Residue replacements in a minibinder for 5-carboxymethyl-2-hydroxymuconate Delta-isomerase

The target is 5-carboxymethyl-2-hydroxymuconate Delta-isomerase, and the site considered here poses a mixed chemical problem. Much of it is basic: Lys33, Arg73, Lys118 and Lys127 offer positive charge, with His119 and His123 nearby. Between these lie non-polar residues, among them Met1, Val34, Pro36 and Phe111, and loop stretches such as Gly70 to Ser74 whose exposed backbone can hydrogen bond. Glu113 and Asp129 add isolated negative charge. A binder must therefore answer charge, bury non-polar surface and satisfy polar backbone, all within one small interface. Structures and binding effects alike are computed, the effects by scoring modelled interfaces, and nothing here is measured.

Target sequence: MAHLTLEYSANLRDTGEFKQLCHDLAASLLSQKVYPIGGVRVRALPCEDYCVADGSLADAGFVHGTLKIGAGRSDAVKQKTLDDLFSVMKNHFATQFSKQGLALSLELYEFSEAGALKHNNLHTLFKKD

The starting binder has 83 residues and meets the site mainly with three helices. The first carries Tyr21, Val24, Ile25, Asp27, Asp28 and Tyr29; the second carries Asp31 and Asp32; the third carries Asp40, Asp44, Asn47, Ala48 and Asp52. Each mutant below is built on the best design so far, which at the outset is this one.

Starting binder sequence: GPDIELSPAQEAKLRELAARYVRVIADDYGDDVRRVSFKDFTPDVRNAAAADVVAELGVGDPESVEARFERFAREQWDRHMAQ

Folding the sequences together gives this model.
């Protein structure tokens, strides 16, 4: 599985184009060829209540990505995944980054072998005969 | 063209990578793995392993060992499906 969750400050809702960003991030994950298509899911969640730093900068915002994947890929593969995804994020917000206080971040976790259950028919639905 | 000749150490590494990535991809599929053929499964394994095959075997591209990798992946797939 590859689950990417974006948490964003709600002040970005109307300008952040998060539907397009989710599509572009999903496309980036798929283009890397190391994540089966039936396991890729990307979502963006607004944080209605938030505080950036001490709260004194009224137009400040953030977008924080958390990627969770199945274990066993090499460090080199994981680093490339992060670099490619983060490039998509930086490019997407380049104009806004020049106009307001904005923090972008991305982190990766692996599911524990004991802590993940999967029941899924998406892998078969995307295979062709 | 045919696969290149591998040293015993390179062959052992390729077997390890095939076993690793069959497990990685089978885990990604979950119980859906029982509903796919090896033909439909193996491209995901090959694609996921490609960078590590190049780096860890020191080969120019993953295609130079593709037939051997697929044979080793099929062996691991057959073991997985027999359980």
């Amino acid at each position: 599985m590859a689950h990417l969750t974006l948490e964003y400050s709600a002040n970005l809702r109307d300008t952040g184009e998060f539907k397009q960003l989710c599509h572009d991030l999903a496309a980036s994950l798929l283009s890397q060829k190391v994540y089966p298509i039936g396991g890729v899911r990307v979502r963006a969640l607004p944080c209605e209540d938030y505080c950036v730093a001490d709260g004194s900068l009224a137009d400040a915002g953030f977008v924080h990505g958390t990627l969770k994947i199945g274990a066993g890929r090499s460090d080199a593969v994981k680093q490339k995944t992060l670099d490619d995804l983060f490039s998509v994020m930086k490019n997407h917000f380049a104009t806004q980054f020049s106009k307001q206080g904005l923090a972008l971040s991305l982190e990766l976790y692996e599911f524990s072998e004991a802590g993940a259950l999967k029941h899924n028919n998406l892998h078969t639905l995307f295979k062709k005969d | 063209g045919p696969d290149i000749e591998l040293s015993p150490a390179q062959e052992a590494k390729l077997r390890e990578l095939a076993a690793r990535y069959v497990r990685v991809i089978a885990d990604d599929y979950g119980d859906d793995v029982r509903r796919v053929s090896f033909k439909d499964f193996t491209p995901d394994v090959r694609n996921a392993a490609a960078a590590d095959v190049v780096a860890e075997l020191g080969v120019g591209d993953p295609e130079s060992v593709e037939a051997r990798f697929e044979r080793f992946a099929r062996e691991q797939w057959d073991r997985h499906m027999a359980q």

The first mutant combines Asp40 to Glu with Asp52 to Asn, both on the third helix, and its predicted binding is reduced. In the starting model, the backbone of Asp40 hydrogen bonds to target Lys127 and the residue also packs against that lysine, while Asp52 hydrogen bonds to target Ser74. The mutant's interface is not modelled confidently enough for its contacts to be read. Both replacements are chemically mild, so the available contacts do not explain the result. The starting design is kept.

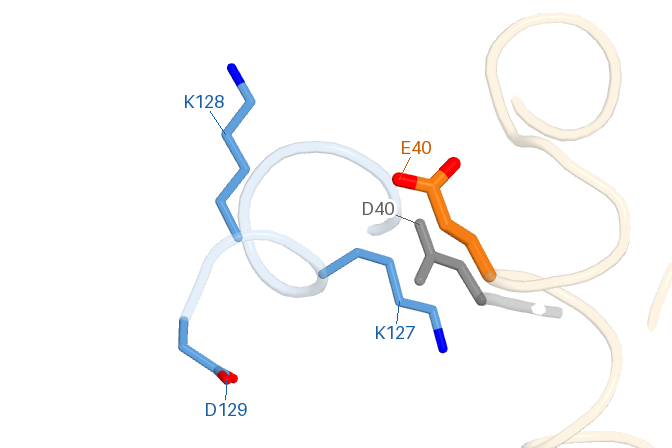
Close-up of Asp40 to Glu, with target residues Lys127, Lys128 and Asp129 (old side chain gray, new one orange, target blue). Only one of the repeated predictions is pictured each time, with dashes for its possible hydrogen bonds; only those that persist from model to model count as bonds in the text.

The next mutant pairs Asp31 to Ala with Arg35 to Glu on the second helix; it comes out behind in the prediction. Asp31 had hydrogen bonded to and packed against target His119, and Ala31 makes no lasting contact. Position 35 matters little in either model, with Arg35 only grazing Asn121 and Thr124 and Glu35 only Thr124. Neighbouring Asp32 picks up hydrogen bonds to His119 and the backbone of Asn120 but gives up others, and the backbone of Asp28 loses its hydrogen bond to His123. A likely contributor is that alanine has no polar group to offer His119. Neither replacement is carried forward.

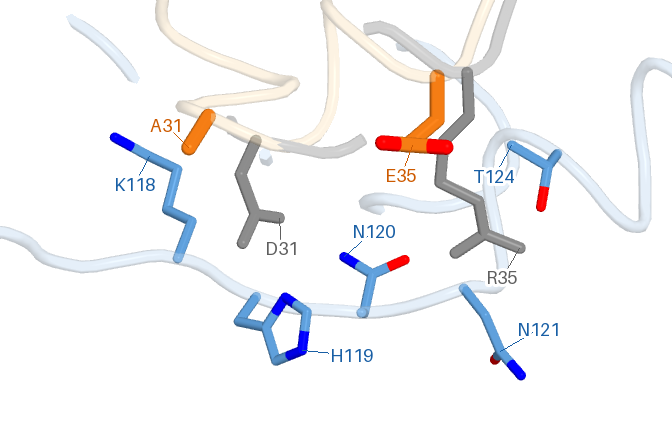
Close-up of Asp31 to Ala and Arg35 to Glu, with target residues Lys118, His119, Asn120, Asn121 and Thr124.

Tyr29 to Gln, at the end of the first helix, is then tried with Asp40 to Tyr. The predicted effect is strongly negative. Tyr29 had packed against target Pro36 and His123, and Asp40 had its backbone hydrogen bond and packing at Lys127. No trustworthy placement is available for the mutant, so its new contacts are unknown. Glutamine lacks the aromatic ring that lay against proline and histidine, which may account for part of the drop, though the large change at position 40 could also contribute. The best design so far is unchanged.

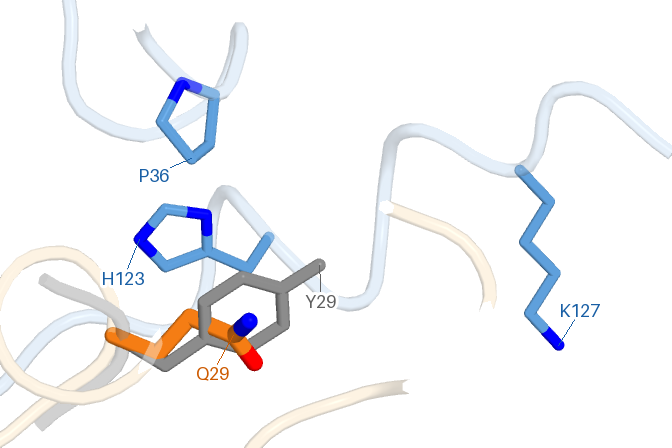
Close-up of Tyr29 to Gln, with target residues Pro36, His123 and Lys127.

Another mutant carries Val24 to Leu and Asp32 to Tyr, and it is predicted to diminish binding greatly. Val24 had packed on target Gly72 and Arg73. Asp32 had packed on Asn120, Asn121 and His123, its side chain hydrogen bonding to the backbone of His123 and Thr124. The mutant model is too uncertain to show what replaces these contacts. Tyrosine is far larger than aspartate and may not fit where a compact polar side chain sat; the part played by Leu24 cannot be separated. Both replacements are dropped.

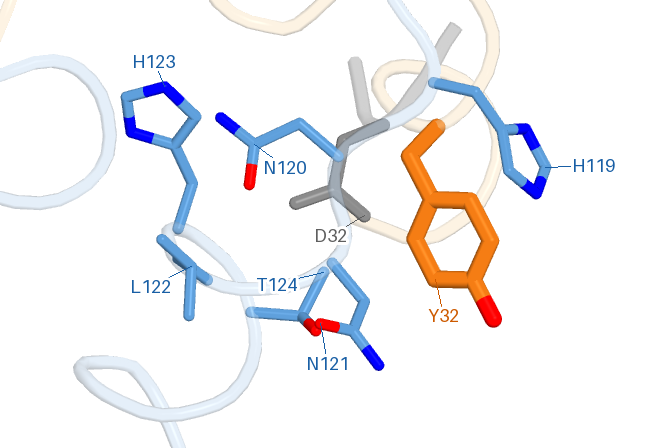
Close-up of Asp32 to Tyr, with target residues His119, Asn120, Asn121, Leu122, His123 and Thr124.

Asp27 to Trp, on the first helix, comes together with Asp31 to Glu, on the second. Predicted binding is improved. Asp27 had formed a salt bridge with target Lys118 as well as a backbone hydrogen bond to it. Trp27 gives up the salt bridge, keeps the backbone bond, and packs on Met1, Gly70, Phe111, Glu113 and Ala116. Glu31 makes no lasting contact here, whereas Asp31 had engaged His119. Elsewhere, the side chain of Tyr21 gains a hydrogen bond to the backbone of Ser74, Asp28 gains packing on Met1, and Asp32 loses its bond to the backbone of Thr124. The broad aromatic surface of tryptophan probably suits this partly non-polar pocket, although the two replacements are not tested apart. Trp27 and Glu31 both enter the best design so far.

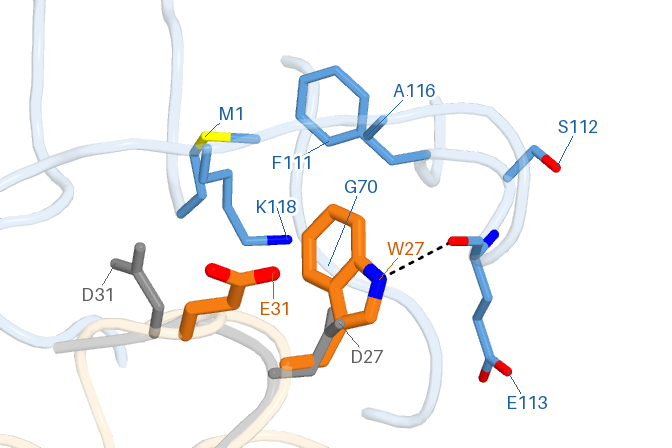
Close-up of Asp27 to Trp and Asp31 to Glu, with target residues Met1, Gly70, Phe111, Ser112, Glu113, Ala116 and Lys118.

On this new background, a mutant with Arg20 to Glu and Asp32 to Gly falls far behind in the prediction. Arg20 had made only marginal contact with target Gly72. Asp32 had packed on Asn120 and hydrogen bonded through its side chain to the backbone of the same residue. The mutant's contacts cannot be read with confidence, but glycine has no side chain with which to do either job, a plausible reason for some of the loss. The best design so far remains in place.

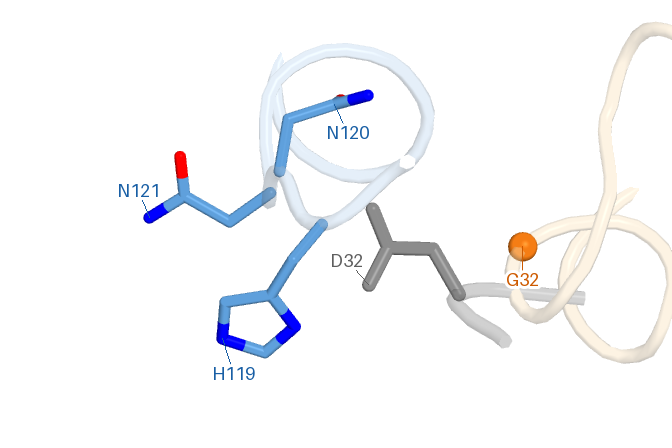
Close-up of Asp32 to Gly, with target residues His119, Asn120 and Asn121.

Ile25 to Ala and Asp40 to Ala are made together next, and predicted binding is reduced. Ile25 had packed against target Pro36; Ala25 has no lasting contact. At position 40, by contrast, alanine retains both the backbone hydrogen bond to Lys127 and the packing on it. Asp28 also loses its packing on Met1. The short alanine side chain at position 25 probably leaves Pro36 less well covered, but the pairing prevents a firm assignment. Neither alanine is retained.

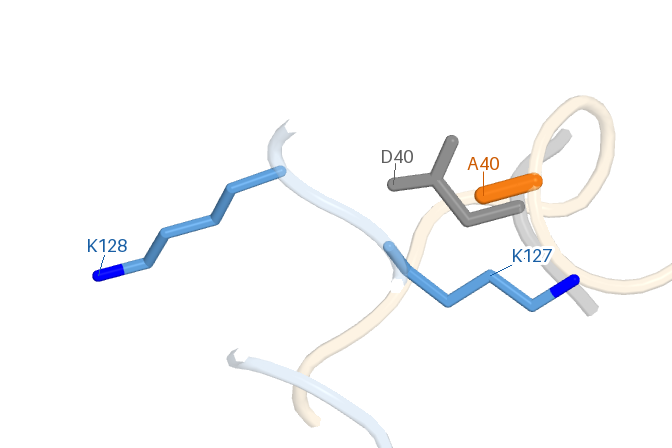
Close-up of Asp40 to Ala, with target residues Lys127 and Lys128.

The following mutant holds two replacements on the first helix, Tyr21 to Trp and Tyr29 to Gln, and its predicted binding is greatly reduced. Tyr21 had packed on target Arg73 and hydrogen bonded to the backbone of Ser74; Tyr29 had packed on Pro36 and His123. No reliable contacts are available for the mutant. Gln29 has now accompanied two large drops with different partners, which fits a need for an aromatic ring there without proving it. Both tyrosines stay.

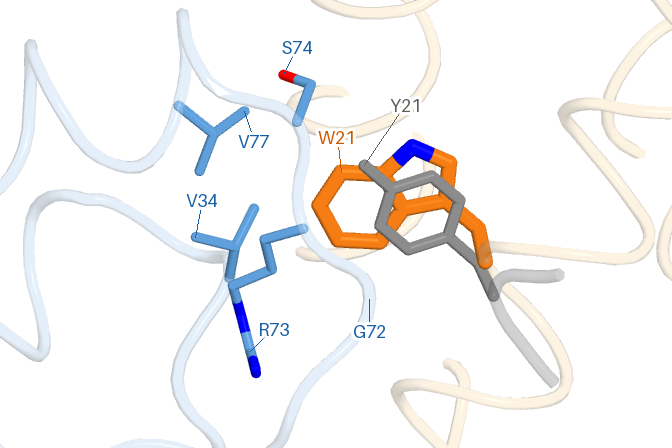
Close-up of Tyr21 to Trp, with target residues Val34, Gly72, Arg73, Ser74 and Val77.

Asp28 to Trp is combined with Asn47 to Tyr, and the predicted effect is again strongly negative. Asp28 is among the busiest binder residues: its side chain hydrogen bonds to the backbone of target Met1 and forms a salt bridge with Arg73, its backbone hydrogen bonds to His123, and it packs on Met1 and Pro36. Asn47 had packed on Lys33. The mutant pose is too uncertain to interpret, but neutral tryptophan cannot replace the salt bridge to Arg73, which may explain part of the result. The best design so far stands.

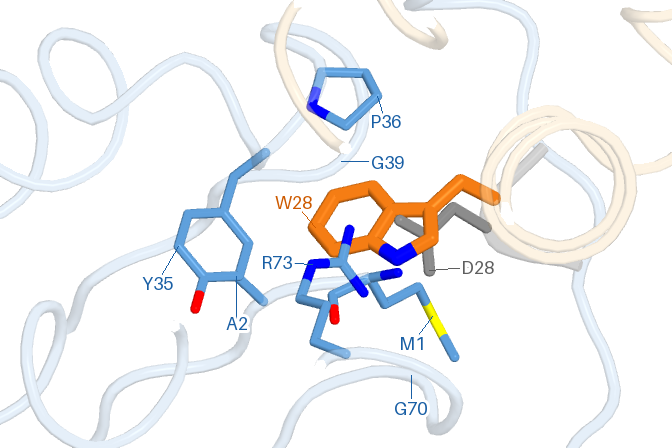
Close-up of Asp28 to Trp, with target residues Met1, Ala2, Tyr35, Pro36, Gly39, Gly70 and Arg73.

A mutant with Asp32 to Asn and Asp40 to Ser comes out ahead in the prediction. Asn32 keeps the side-chain hydrogen bond to the backbone of target Asn120, adds another to Asn120 itself, and packs on His123 and Thr124 instead of Asn120. Ser40 preserves the backbone hydrogen bond to Lys127 and the packing there. Glu31 now packs on His119, Arg35 on Thr124 and Val36 on Lys127, while Asp28 loses its packing on Met1. The polar, uncharged amide of asparagine seems well matched to this polar stretch, though Ser40 may share in the gain. Asn32 and Ser40 are both carried forward.

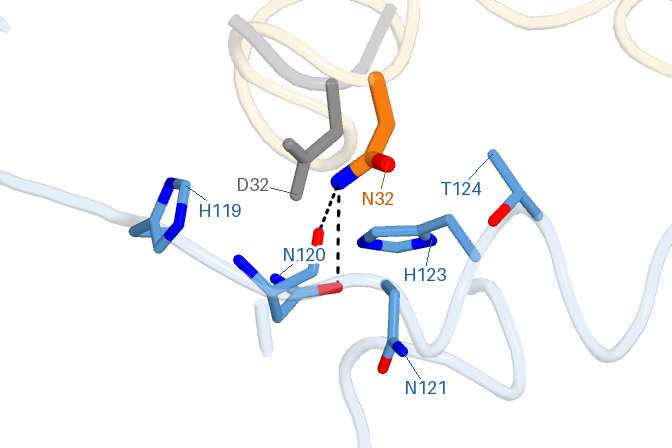
Close-up of Asp32 to Asn, with target residues His119, Asn120, Asn121, His123 and Thr124.

With Asp28 to Glu and Asn32 to Glu together, predicted binding is essentially unchanged. Glu28 keeps the salt bridge to target Arg73, the backbone hydrogen bond to His123 and the side-chain bond to the backbone of Met1. It adds a bond to the backbone of Gly70 and packs on Met1 and Gly70 rather than Pro36. Glu32 exchanges its bonds at Asn120 for others to Thr124 and to the backbone of Leu122, His123 and Thr124. Val24 loses packing on Arg73, and Val36 loses packing on Lys127. Retaining a negative charge opposite Arg73 may be why position 28 tolerates this change. Without a gain, the mutant is not adopted.

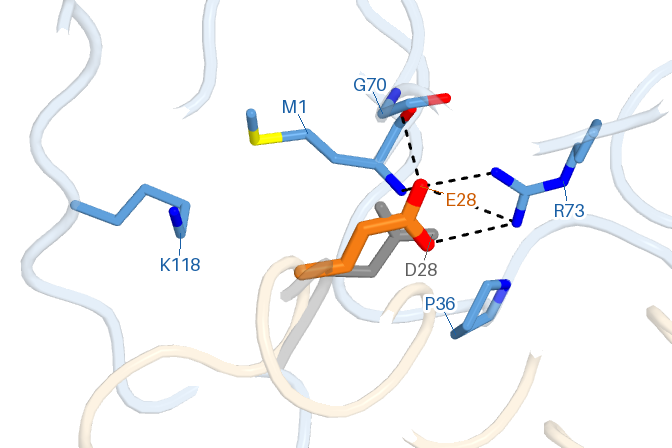
Close-up of Asp28 to Glu, with target residues Met1, Pro36, Gly70, Arg73 and Lys118.

Asn32 to Ser is paired with Ala48 to Val on the third helix, and the prediction again shows no real change. Ser32 still hydrogen bonds to the backbone of target Asn120 and packs on His123, but loses the second bond to Asn120 and the packing on Thr124. Val48 packs on Arg73 as well as Val34, the only partner of Ala48. Meanwhile, Tyr21 loses its contacts with Arg73 and Ser74, and Val36 its packing on Lys127. These gains and losses may roughly offset one another. Asn32 and Ala48 remain.

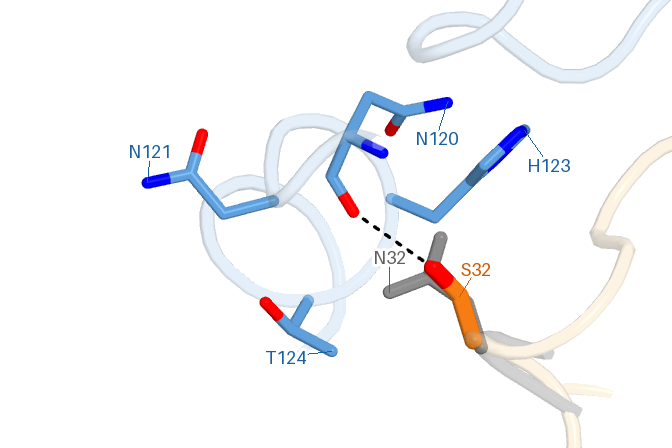
Close-up of Asn32 to Ser, with target residues Asn120, Asn121, His123 and Thr124.

Next come Tyr21 to Phe and Asp28 to Val, a mutant predicted to bind far less well. Tyr21 had packed on target Arg73 and hydrogen bonded to the backbone of Ser74; Asp28 had supplied its salt bridge to Arg73 and bonds to Met1 and His123. The mutant's own contacts are not dependable. Valine, like tryptophan at the same position, is uncharged and cannot pair with Arg73, a likely part of the cause, while the effect of Phe21 remains unresolved. The best design so far is retained.

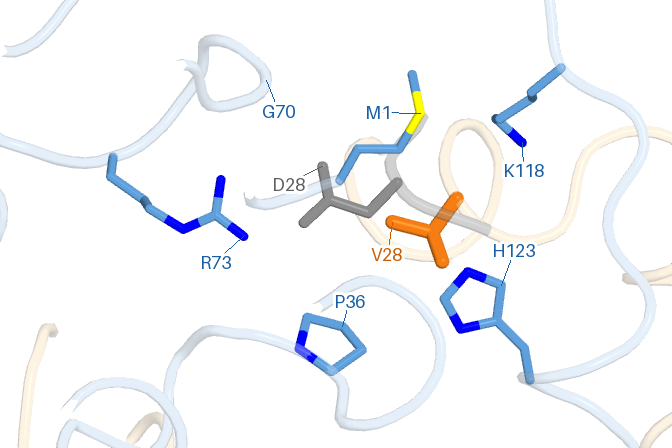
Close-up of Asp28 to Val, with target residues Met1, Pro36, Gly70, Arg73, Lys118 and His123.

Tyr29 to Arg is joined by Ser37 to Arg, in the loop before the third helix. Predicted binding drops sharply. Tyr29 had packed on target Pro36 and His123, and Ser37 had hydrogen bonded to Asp129. The new interface cannot be read reliably. Arginine, like glutamine, brings no aromatic ring to position 29, which is consistent with the earlier drops, but Arg37 may also matter. Neither arginine is kept.

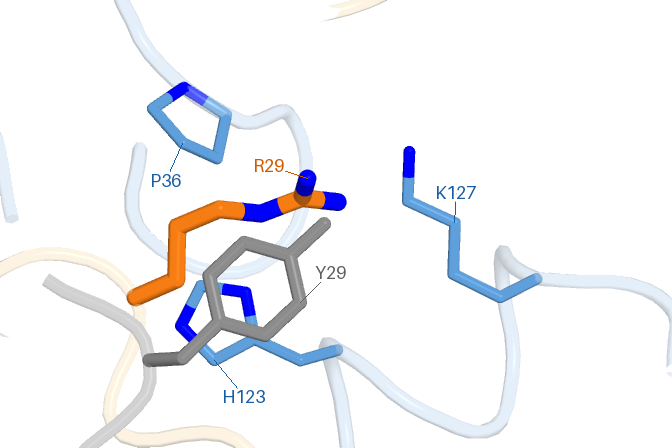
Close-up of Tyr29 to Arg, laid onto the earlier design's pose, with target residues Pro36, His123 and Lys127.

The mutant carrying Ser40 to Glu and Ala48 to Ile is behind the best design so far in the prediction. Glu40 keeps the backbone hydrogen bond and packing at target Lys127. Ile48 packs on Val34 and adds Arg73, and binder Arg23 gains a salt bridge with Glu113. Against this, Tyr21 loses its contacts with Arg73 and Ser74, and Val24 its packing on Arg73. The bulk of isoleucine may disturb the neighbouring contacts, although Val48 accompanied a similar loss at Tyr21 without a predicted penalty. Both replacements are set aside.

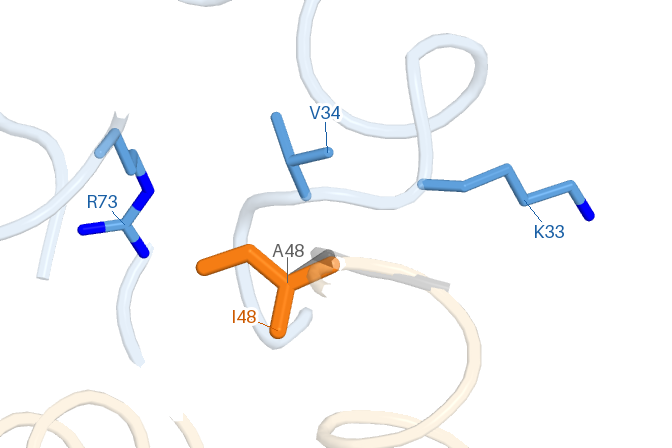
Close-up of Ala48 to Ile, with target residues Lys33, Val34 and Arg73.

Ser40 to Glu appears once more, now with Asp44 to Leu, and predicted binding is about the same. Glu40 still packs on target Lys127 but lacks the backbone hydrogen bond. Leu44 gives up the salt bridge to Lys127 and packs on Lys33, Val34 and Pro36. Asn47 gains a side-chain hydrogen bond to the backbone of Lys33, while Tyr21, Ile25 and Asn32 lose packing on Arg73, Pro36 and Thr124 respectively. Leucine appears to trade charge pairing for non-polar contact, with little net effect. Ser40 and Asp44 stay.

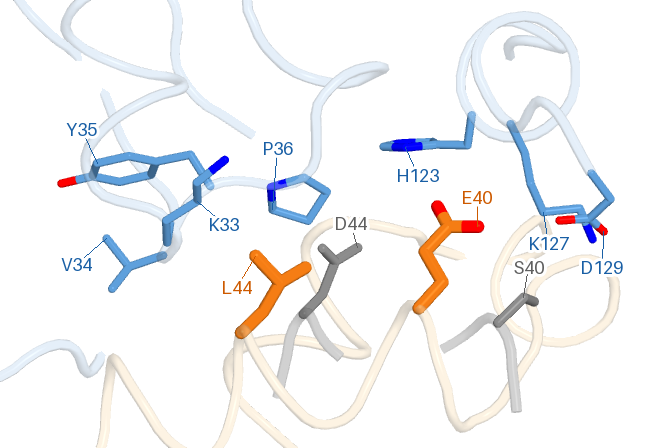
Close-up of Asp44 to Leu and Ser40 to Glu, with target residues Lys33, Val34, Tyr35, Pro36, His123, Lys127 and Asp129.

Ile25 to Leu and Val36 to Leu are introduced together, and the predicted effect is positive. Leu25 packs on target Pro36 as isoleucine did, and Leu36 packs on Lys127 as valine did. Other listed contacts actually shrink: Asn32 loses its bond to Asn120 itself, Ser40 its packing on Lys127, and Asp44 its packing on Pro36. The contacts therefore do not explain the improvement, and the two leucines cannot be ranked against each other. Both are accepted into the best design so far.

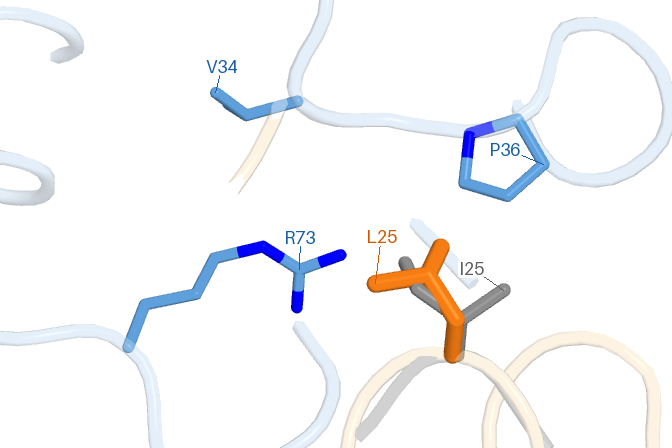
Close-up of Ile25 to Leu, with target residues Val34, Pro36 and Arg73.

This last mutant is the best design overall, with predicted binding far stronger than that of the starting binder and a confidently modelled interface. It differs from the start by Leu25, Trp27, Glu31, Asn32, Leu36 and Ser40.

Final binder sequence: GPDIELSPAQEAKLRELAARYVRVLAWDYGENVRRLSFKSFTPDVRNAAAADVVAELGVGDPESVEARFERFAREQWDRHMAQ

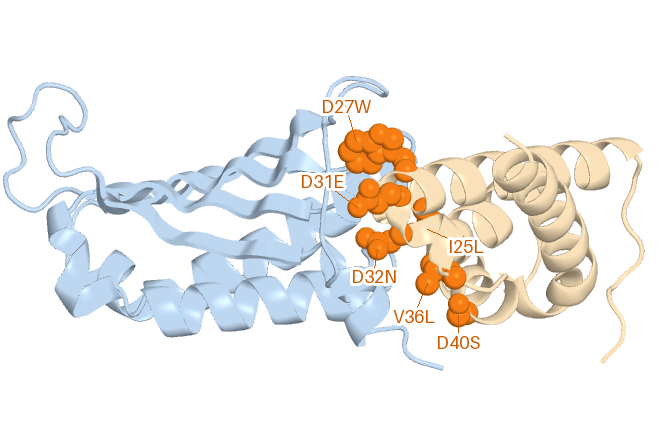
The whole final complex, with the target in pale blue, the binder in pale orange, and the side chains that differ from the start as orange spheres.

Taken together, the predictions favor a first helix that mixes non-polar bulk with one well-placed negative charge. Position 27 favors tryptophan, which in the final model packs on target Met1, Gly70, Phe111, Ala116 and Lys118. Position 28 favors a carboxylate facing Arg73: aspartate is kept and glutamate is tolerated, whereas mutants with tryptophan or valine fare much worse. Position 29 favors tyrosine against Pro36 and His123, since every mutant with glutamine or arginine there drops sharply. At position 25, leucine is the favored cover for Pro36, and alanine is best avoided. Tyr21 is worth keeping, though its replacements were always tested beside another change at a sensitive position.

On the second helix, position 32 favors a compact polar side chain near Asn120 and His123. Asparagine is the choice carried in the best design, serine and glutamate appear tolerable, and tyrosine and glycine are poor prospects. Glutamate at position 31 can engage His119, while alanine cannot. Near Lys127, Leu36 and Ser40 belong to the best design, but the evidence for each is shared with a partner; glutamate at position 40 gives mixed results. Asp44 can pair with Lys127, and leucine there is about as good in the one combination tried. At position 48, a small residue is the safer choice beside Val34: valine is neutral, and isoleucine accompanies a loss. Because every mutant carries two replacements, these preferences are best read as predicted tendencies, strongest where different partners lead to the same result.